User: The target is a YHS domain-containing protein from Alphaproteobacteria, or possibly one domain of it: MKLYVLITALLGLTLFTPSYAAADEKPIYTSWRNNIAVGGYDTVSFFVGTPQLGKSEFSAQYKGATWHFQTEANRDLFLANPTAFAPQYGGYCAWAIARGKLAKGSPKHWYVENGRLYLNFNDRIRDRWLADKESFIEMADERWPDILE

The starting design is a 66-residue minibinder: QLSEEGLTPEQKENRRKKRELAAQFFARLDKMNQSSSKKLNAKLKKERKEIIEAMEALPPDPKSQQ

Here is the predicted structure of the unmutated complex.
Amino acid sequence: MKLYVLITALLGLTLFTPSYAAADEKPIYTSWRNNIAVGGYDTVSFFVGTPQLGKSEFSAQYKGATWHFQTEANRDLFLANPTAFAPQYGGYCAWAIARGKLAKGSPKHWYVENGRLYLNFNDRIRDRWLADKESFIEMADERWPDILE
Amino acid sequence: QLSEEGLTPEQKENRRKKRELAAQFFARLDKMNQSSSKKLNAKLKKERKEIIEAMEALPPDPKSQQ
């Protein structure tokens, strides 16, 4: 008879306890002041025109942060597929991630490459990142998200 | 995944239309991710903007005021 089967509930719960490695650093960069992602910019707007500030009346929760949108439509698009619009590397500076460091990413220093949004700390860093972006993306992809630990 | 409890048939149909428009938007985004053609990518960006405008023309969802 099946003593082996009685272990399945134990295997389903105890063997695959999720690793909550998020304890050290936030997965989404936000200011300490307000826990709002991307400085309150509507991340969908980066993909359809010029970046626009969102409104608190159109908000969503995602990965522990509050996200603002300019319209209900933009929020609904985000909620349907957040990874399509959320900045890479949680909105931390893409150049810094490639260099093994966490730094603020600013929506004012943005770039969209192959349908993905990247943020950098300032114009000088974004320009440096752009000069060799394929290499910096590759390095950052290897470090993310383990760098949060 | 918003509850449909208490929605009128018209409100349910508006949600279905939004889901269809969202699917059309993501199709154009996926094509951009696969293409290096500047002409095609410009056309796809224009189509994405038109799709959002169509979504904005639908009535607000009664459960979206959070």

Where is the site?

Reply: It spans the target's helical residues V44, F47, V48, E72 to R75, L77, A80, A84 and F85, and loop residues G49, T71, N81, N114 and G115. Every structure and outcome here is computed, and none is measured.

User: With the starting design as the baseline, is the binder worse after K18E?

Reply: Yes, predicted binding is far worse. K18, in the binder's first helix, forms a salt bridge with target E72. Glutamate probably turns that attraction into repulsion, and no reliable pose emerges.

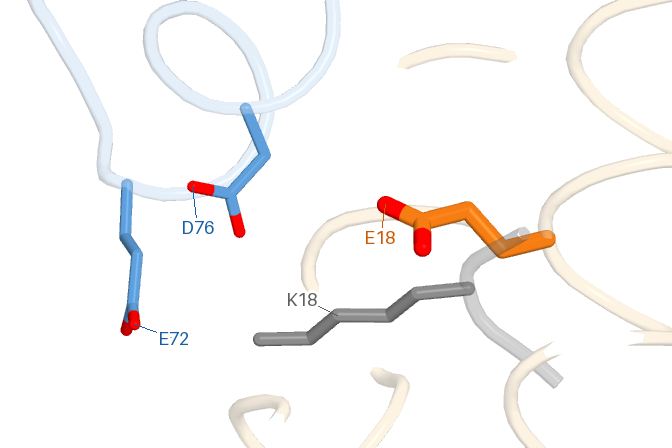
K18E is shown near target E72 and D76, with the old side chain gray, the new one orange and target residues blue. In every panel, a dashed line is a polar contact in that particular model; the text follows the consensus of the predictions, so the two can differ.

User: Is the K18L/L29F variant going to bind worse?

Reply: Yes, far worse in the prediction, with no dependable pose. Leucine cannot keep the E72 salt bridge, and phenylalanine enlarges L29, a first-helix residue grazing target F47 and A84. Either could be responsible.

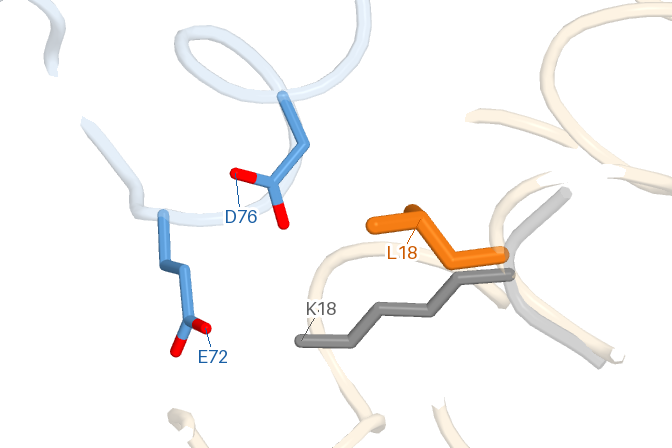
K18L is overlaid on the earlier pose, near target E72 and D76.

User: True or false: F25I/E56R would outperform the baseline.

Reply: False, it is predicted to fall far behind, and its placement is uncertain. Binder F25, in the first helix, rests on target V48, L77 and F85, while E56, in the second, hydrogen-bonds to target T71. Losing the ring or reversing the charge could each do harm.

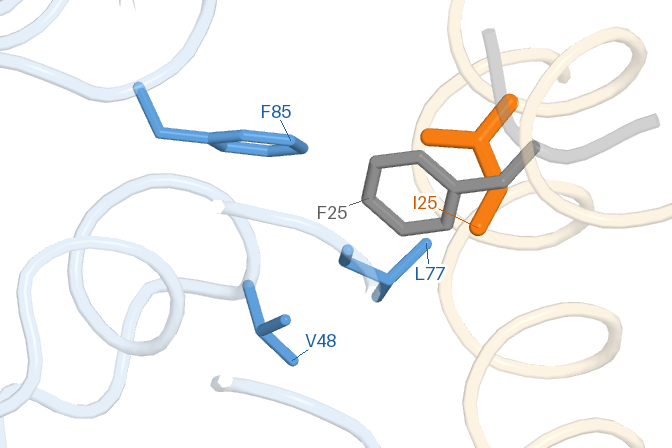
F25I is shown with target V48, L77 and F85.

User: Is E4D/E56D harmful or helpful to the complex?

Reply: Helpful, by a large predicted margin, so it becomes the baseline. Binder loop position 4 has no lasting contact either way. The shorter D56 keeps the T71 interaction and adds a hydrogen bond to the target's A73 backbone. Binder L29 also settles against F47, and I52 against N74. That suggests a closer fit through D56, though the edits are not separated.

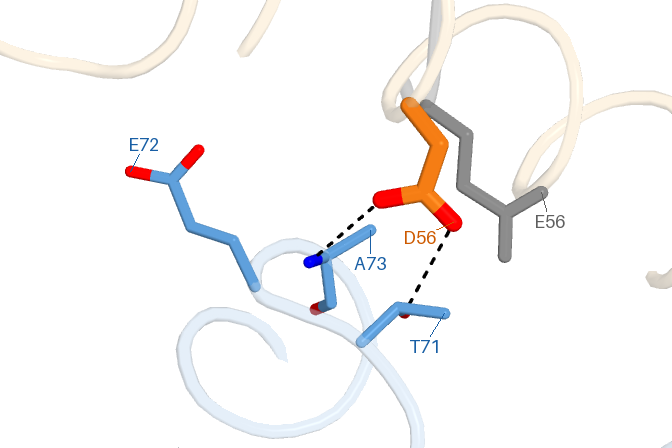
E56D is shown with target T71, E72 and A73.

User: Does A27P weaken binding?

Reply: Yes, the predicted loss is large. Position 27 does not steadily touch the target, but proline probably distorts the first helix. The binder shifts, and its L29, N33 and K45 lose contacts with target F47, G115 and V48, respectively.

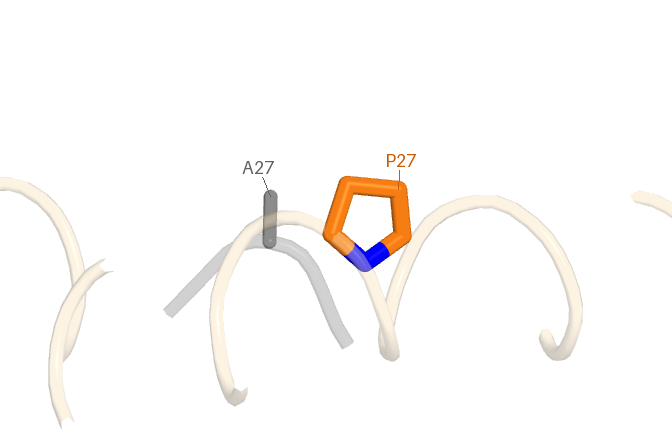
A27P is shown with no target residue near enough to draw.

User: Good or bad for binding: L21Y/D56Q?

Reply: Very bad, as modelled, with no convincing pose. Binder L21, in the first helix, has no stable target contact, while D56 bonds to T71 and A73. Both replacements are larger, and their effects cannot be told apart here.

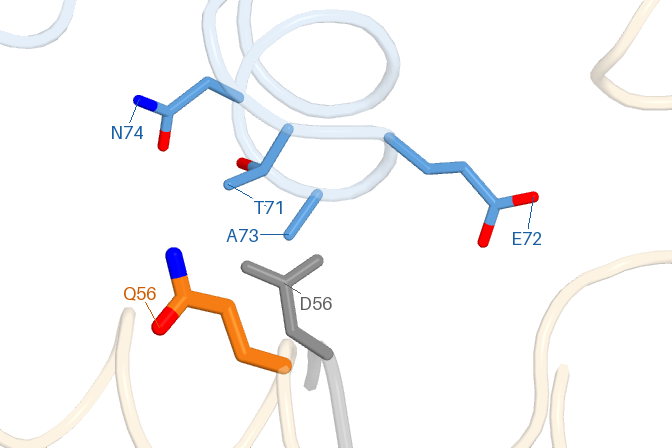
D56Q is shown with target T71, E72, A73 and N74.

User: Is the binder worse after S64D?

Reply: No, predicted binding is about the same, and the baseline stays. This binder loop residue trades a hydrogen bond to target R75 for a salt bridge, but brings its charge near acidic E72 and D76. Binder K63 likewise pairs with D76 while approaching R75, so attraction and repulsion may cancel.

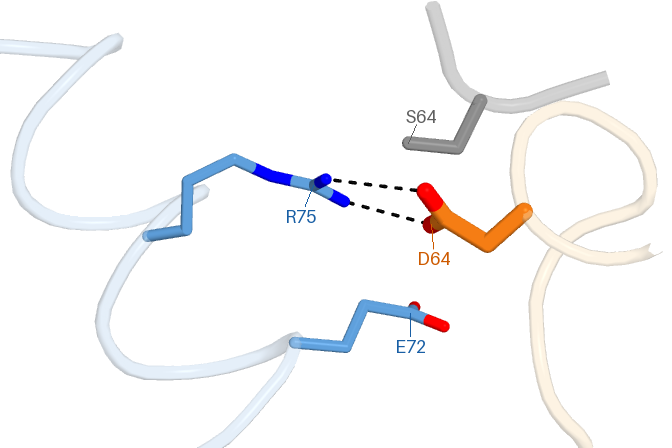
S64D is shown with target E72 and R75, the old binder overlaid on the new pose.

User: Is F25W/F26L going to bind worse?

Reply: Yes, it is expected to be far worse. W25 keeps the partners of F25. Its neighbor F26 covers target L77, A80, N81 and F85, whereas leucine reaches only F85. The binder moves and loses its hydrogen bonds to the F47 and G115 backbones. Reduced coverage and tryptophan's bulk are both plausible causes.

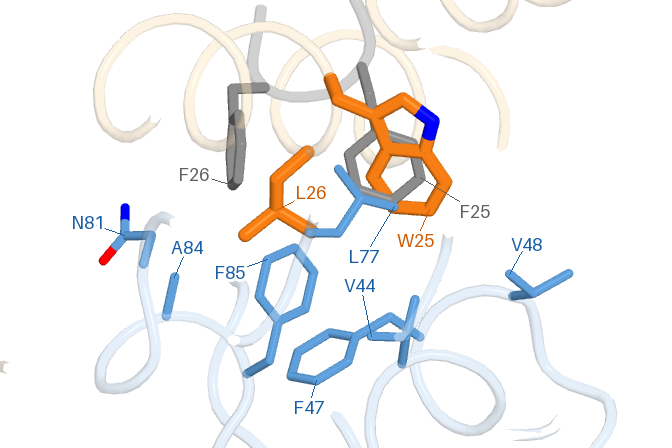
F25W/F26L is shown with target residues including V48, L77, N81 and F85.

User: True or false: K49A/D61N would outperform the baseline.

Reply: False, it is predicted to underperform. Binder position 49, in the second helix, only brushes target V48 either way. In the loop, N61 keeps the backbone hydrogen bond to E72 and adds bonds to E72 and D76. However, the contacts gained with E4D/E56D disappear, which may outweigh these additions.

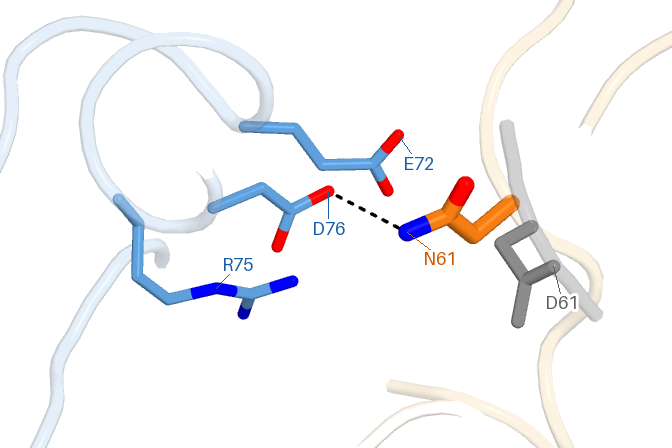
D61N is shown with target E72, R75 and D76.

User: Is N33R/P60D harmful or helpful?

Reply: Very harmful, in the prediction. In the first helix, R33 keeps the bond to the target's G115 backbone and reaches A84 and N114, but nears positive R116. In the loop, P60 merely skims E72, while D60 presses a like charge against it. Either repulsion might explain why binder I52 and D56 lose contacts.

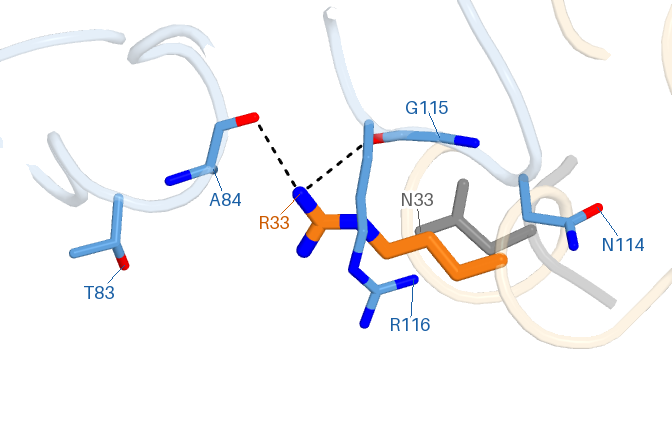
N33R is shown with target A84, N114, G115 and R116.

User: Does R48Y weaken binding?

Reply: Yes, greatly, as computed. Binder R48, in the second helix, hydrogen-bonds to the target's F47 backbone, while tyrosine leans on V48 instead. Binder L29, K45 and I52 lose packing, so the rigid ring may disturb the surrounding fit.

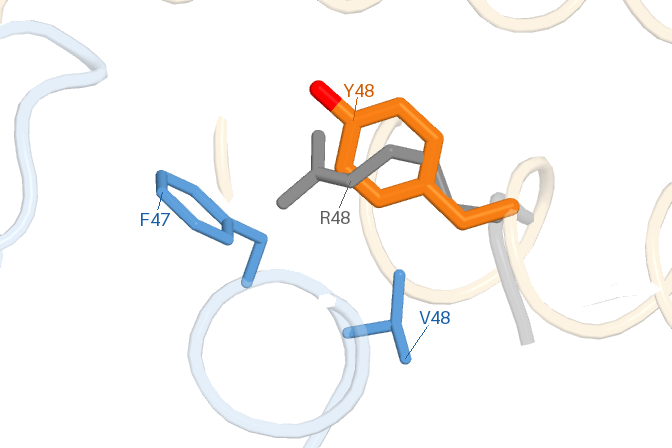
R48Y is shown with target F47 and V48.

User: Good or bad for binding: K18S/P60I?

Reply: Very bad, the predictions say, and no trustworthy pose results. Serine removes the salt bridge to target E72, and isoleucine replaces a loop proline that lightly touches the same residue. This fits a need for K18, though P60I may contribute.

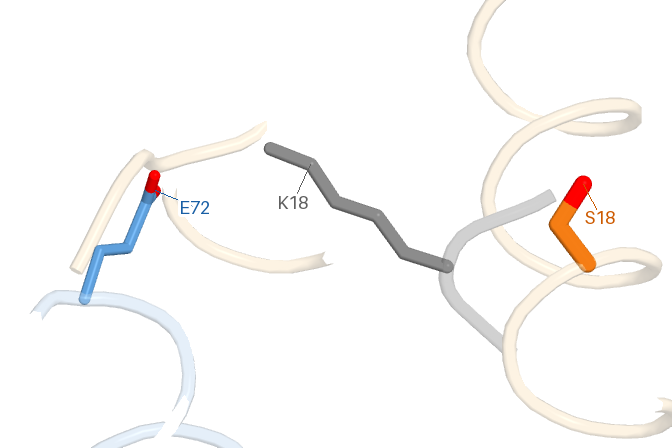
K18S is overlaid on the earlier pose, near target E72.

User: Is the binder worse after D61P?

Reply: Yes, its predicted binding is far worse. The backbone hydrogen bond to target E72 goes, as does the bond from binder S64 to R75, although K18 gains a salt bridge with D76. Proline lacks a backbone NH and probably reshapes the loop.

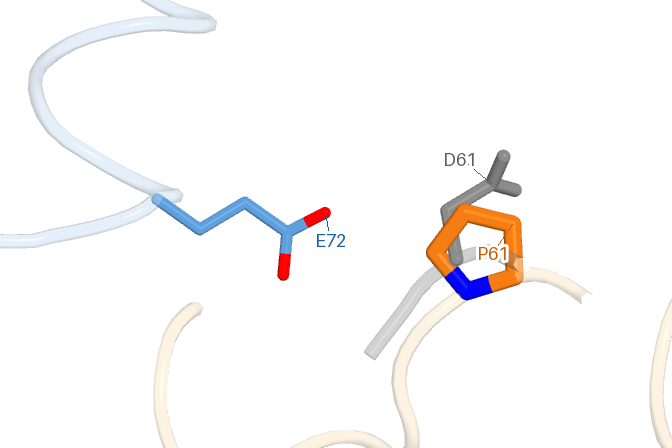
D61P is shown with target E72.

User: Is D56Q alone going to bind worse?

Reply: Yes, far worse as modelled. Glutamine keeps the T71 contacts but loses the bond to the target's A73 backbone. It is about as long as the original glutamate, which suggests this spot favors a short side chain.

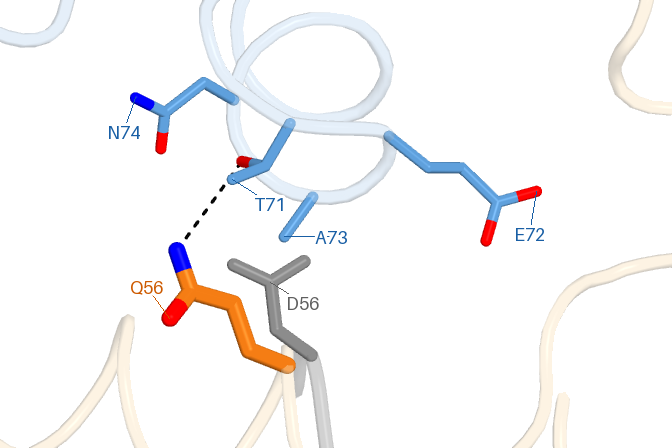
D56Q is shown with target T71, E72, A73 and N74.

User: True or false: A22L would outperform the baseline.

Reply: False, it is expected to do far worse, with no credible pose. Binder A22, in the first helix, just meets target L77. There is probably no room for leucine.

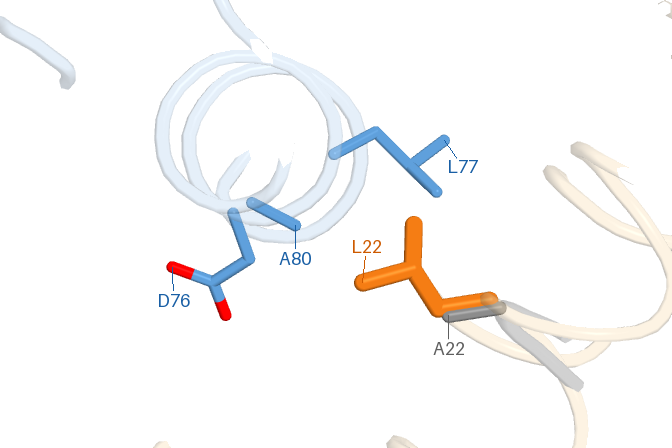
A22L is overlaid on the earlier pose, near target D76, L77 and A80.

User: Is A22V/D56Y harmful or helpful?

Reply: Very harmful in the prediction, leaving the pose unresolved. Valine adds bulk beside target L77, and tyrosine replaces the short acid bonded to T71 and A73. Either could crowd the interface.

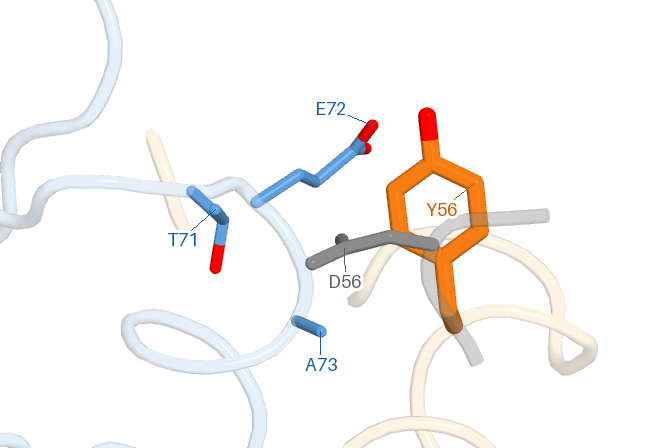
D56Y is shown with target T71, E72 and A73.

User: Does F26H/N33Q weaken binding?

Reply: Yes, the predicted drop is large, and no firm pose is found. Histidine puts a polar ring on the largely hydrophobic patch around target L77 and F85, while glutamine lengthens the residue bonded to G115. Neither edit can be singled out.

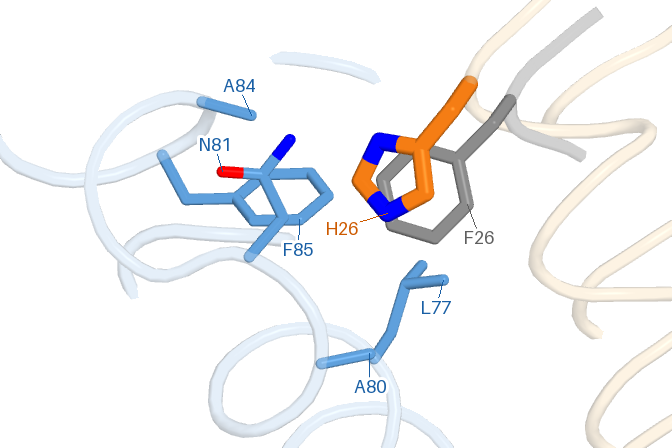
F26H is shown with target L77, A80, N81, A84 and F85.

User: Good or bad for binding: I52V?

Reply: Good, as predicted, and it becomes the baseline. Binder I52, in the second helix, sits against target V48, N74 and L77. Valine touches these and A73 only lightly, while binder K45 gains a hydrogen bond to the G49 backbone. The smaller residue may let the helix settle differently.

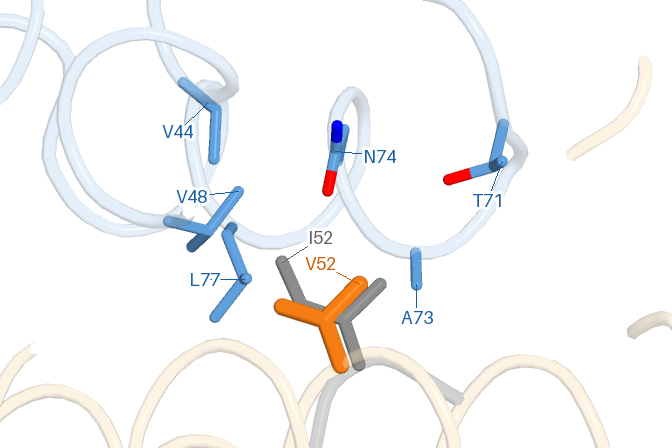
I52V is shown with target residues including V48, A73, N74 and L77.

User: Is the binder worse after R48N/V52I?

Reply: No, it is predicted to bind better and is carried forward. I52 regains its packing, and D56 now also presses on target A73. N48 gives up the F47 backbone bond and only grazes V48, while binder L29 leaves F47 and K45 leaves G49. Only R48N separates this from the E4D/E56D design, so it accounts for the gain over that design, though the contacts do not clearly explain why.

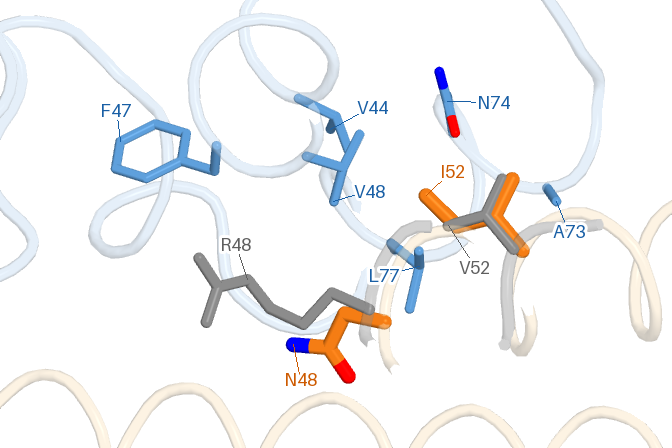
R48N/V52I is shown with target residues including F47, V48, N74 and L77.

User: Which design is best overall?

Reply: That one, which carries E4D/R48N/E56D relative to the start. It is predicted to bind far better than the starting design, with a confidently modelled interface: QLSDEGLTPEQKENRRKKRELAAQFFARLDKMNQSSSKKLNAKLKKENKEIIEAMDALPPDPKSQQ

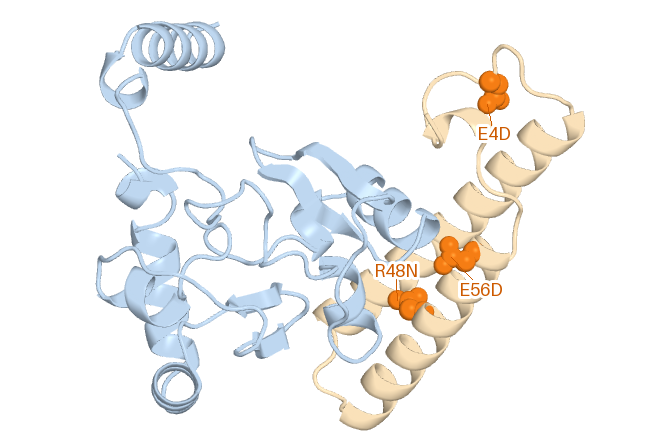
The final complex shows the target in pale blue, the binder in pale orange and side chains that differ from the start as orange spheres.

User: What does this target want from a binder?

Reply: The predictions favor hydrophobic cover over target V48, L77, A80 and F85, supplied by binder F25, F26, I52 and M55, with L29 and K45 packing alongside. Valine also serves at binder position 52. Around that patch, they favor a positive K18 opposite target E72, a short acidic D56 bonding to T71 and A73, and a loop whose D61 backbone and S64 bond to E72 and R75. At binder position 48, small, polar asparagine does better than arginine or tyrosine.

They disfavor added bulk at binder positions 22 and 56, proline at 27 or 61, and a negative charge at 18. Replacing either phenylalanine also looks risky, although those edits only appear in pairs. Extra contacts offer no assured gain, particularly when they bring like charges together.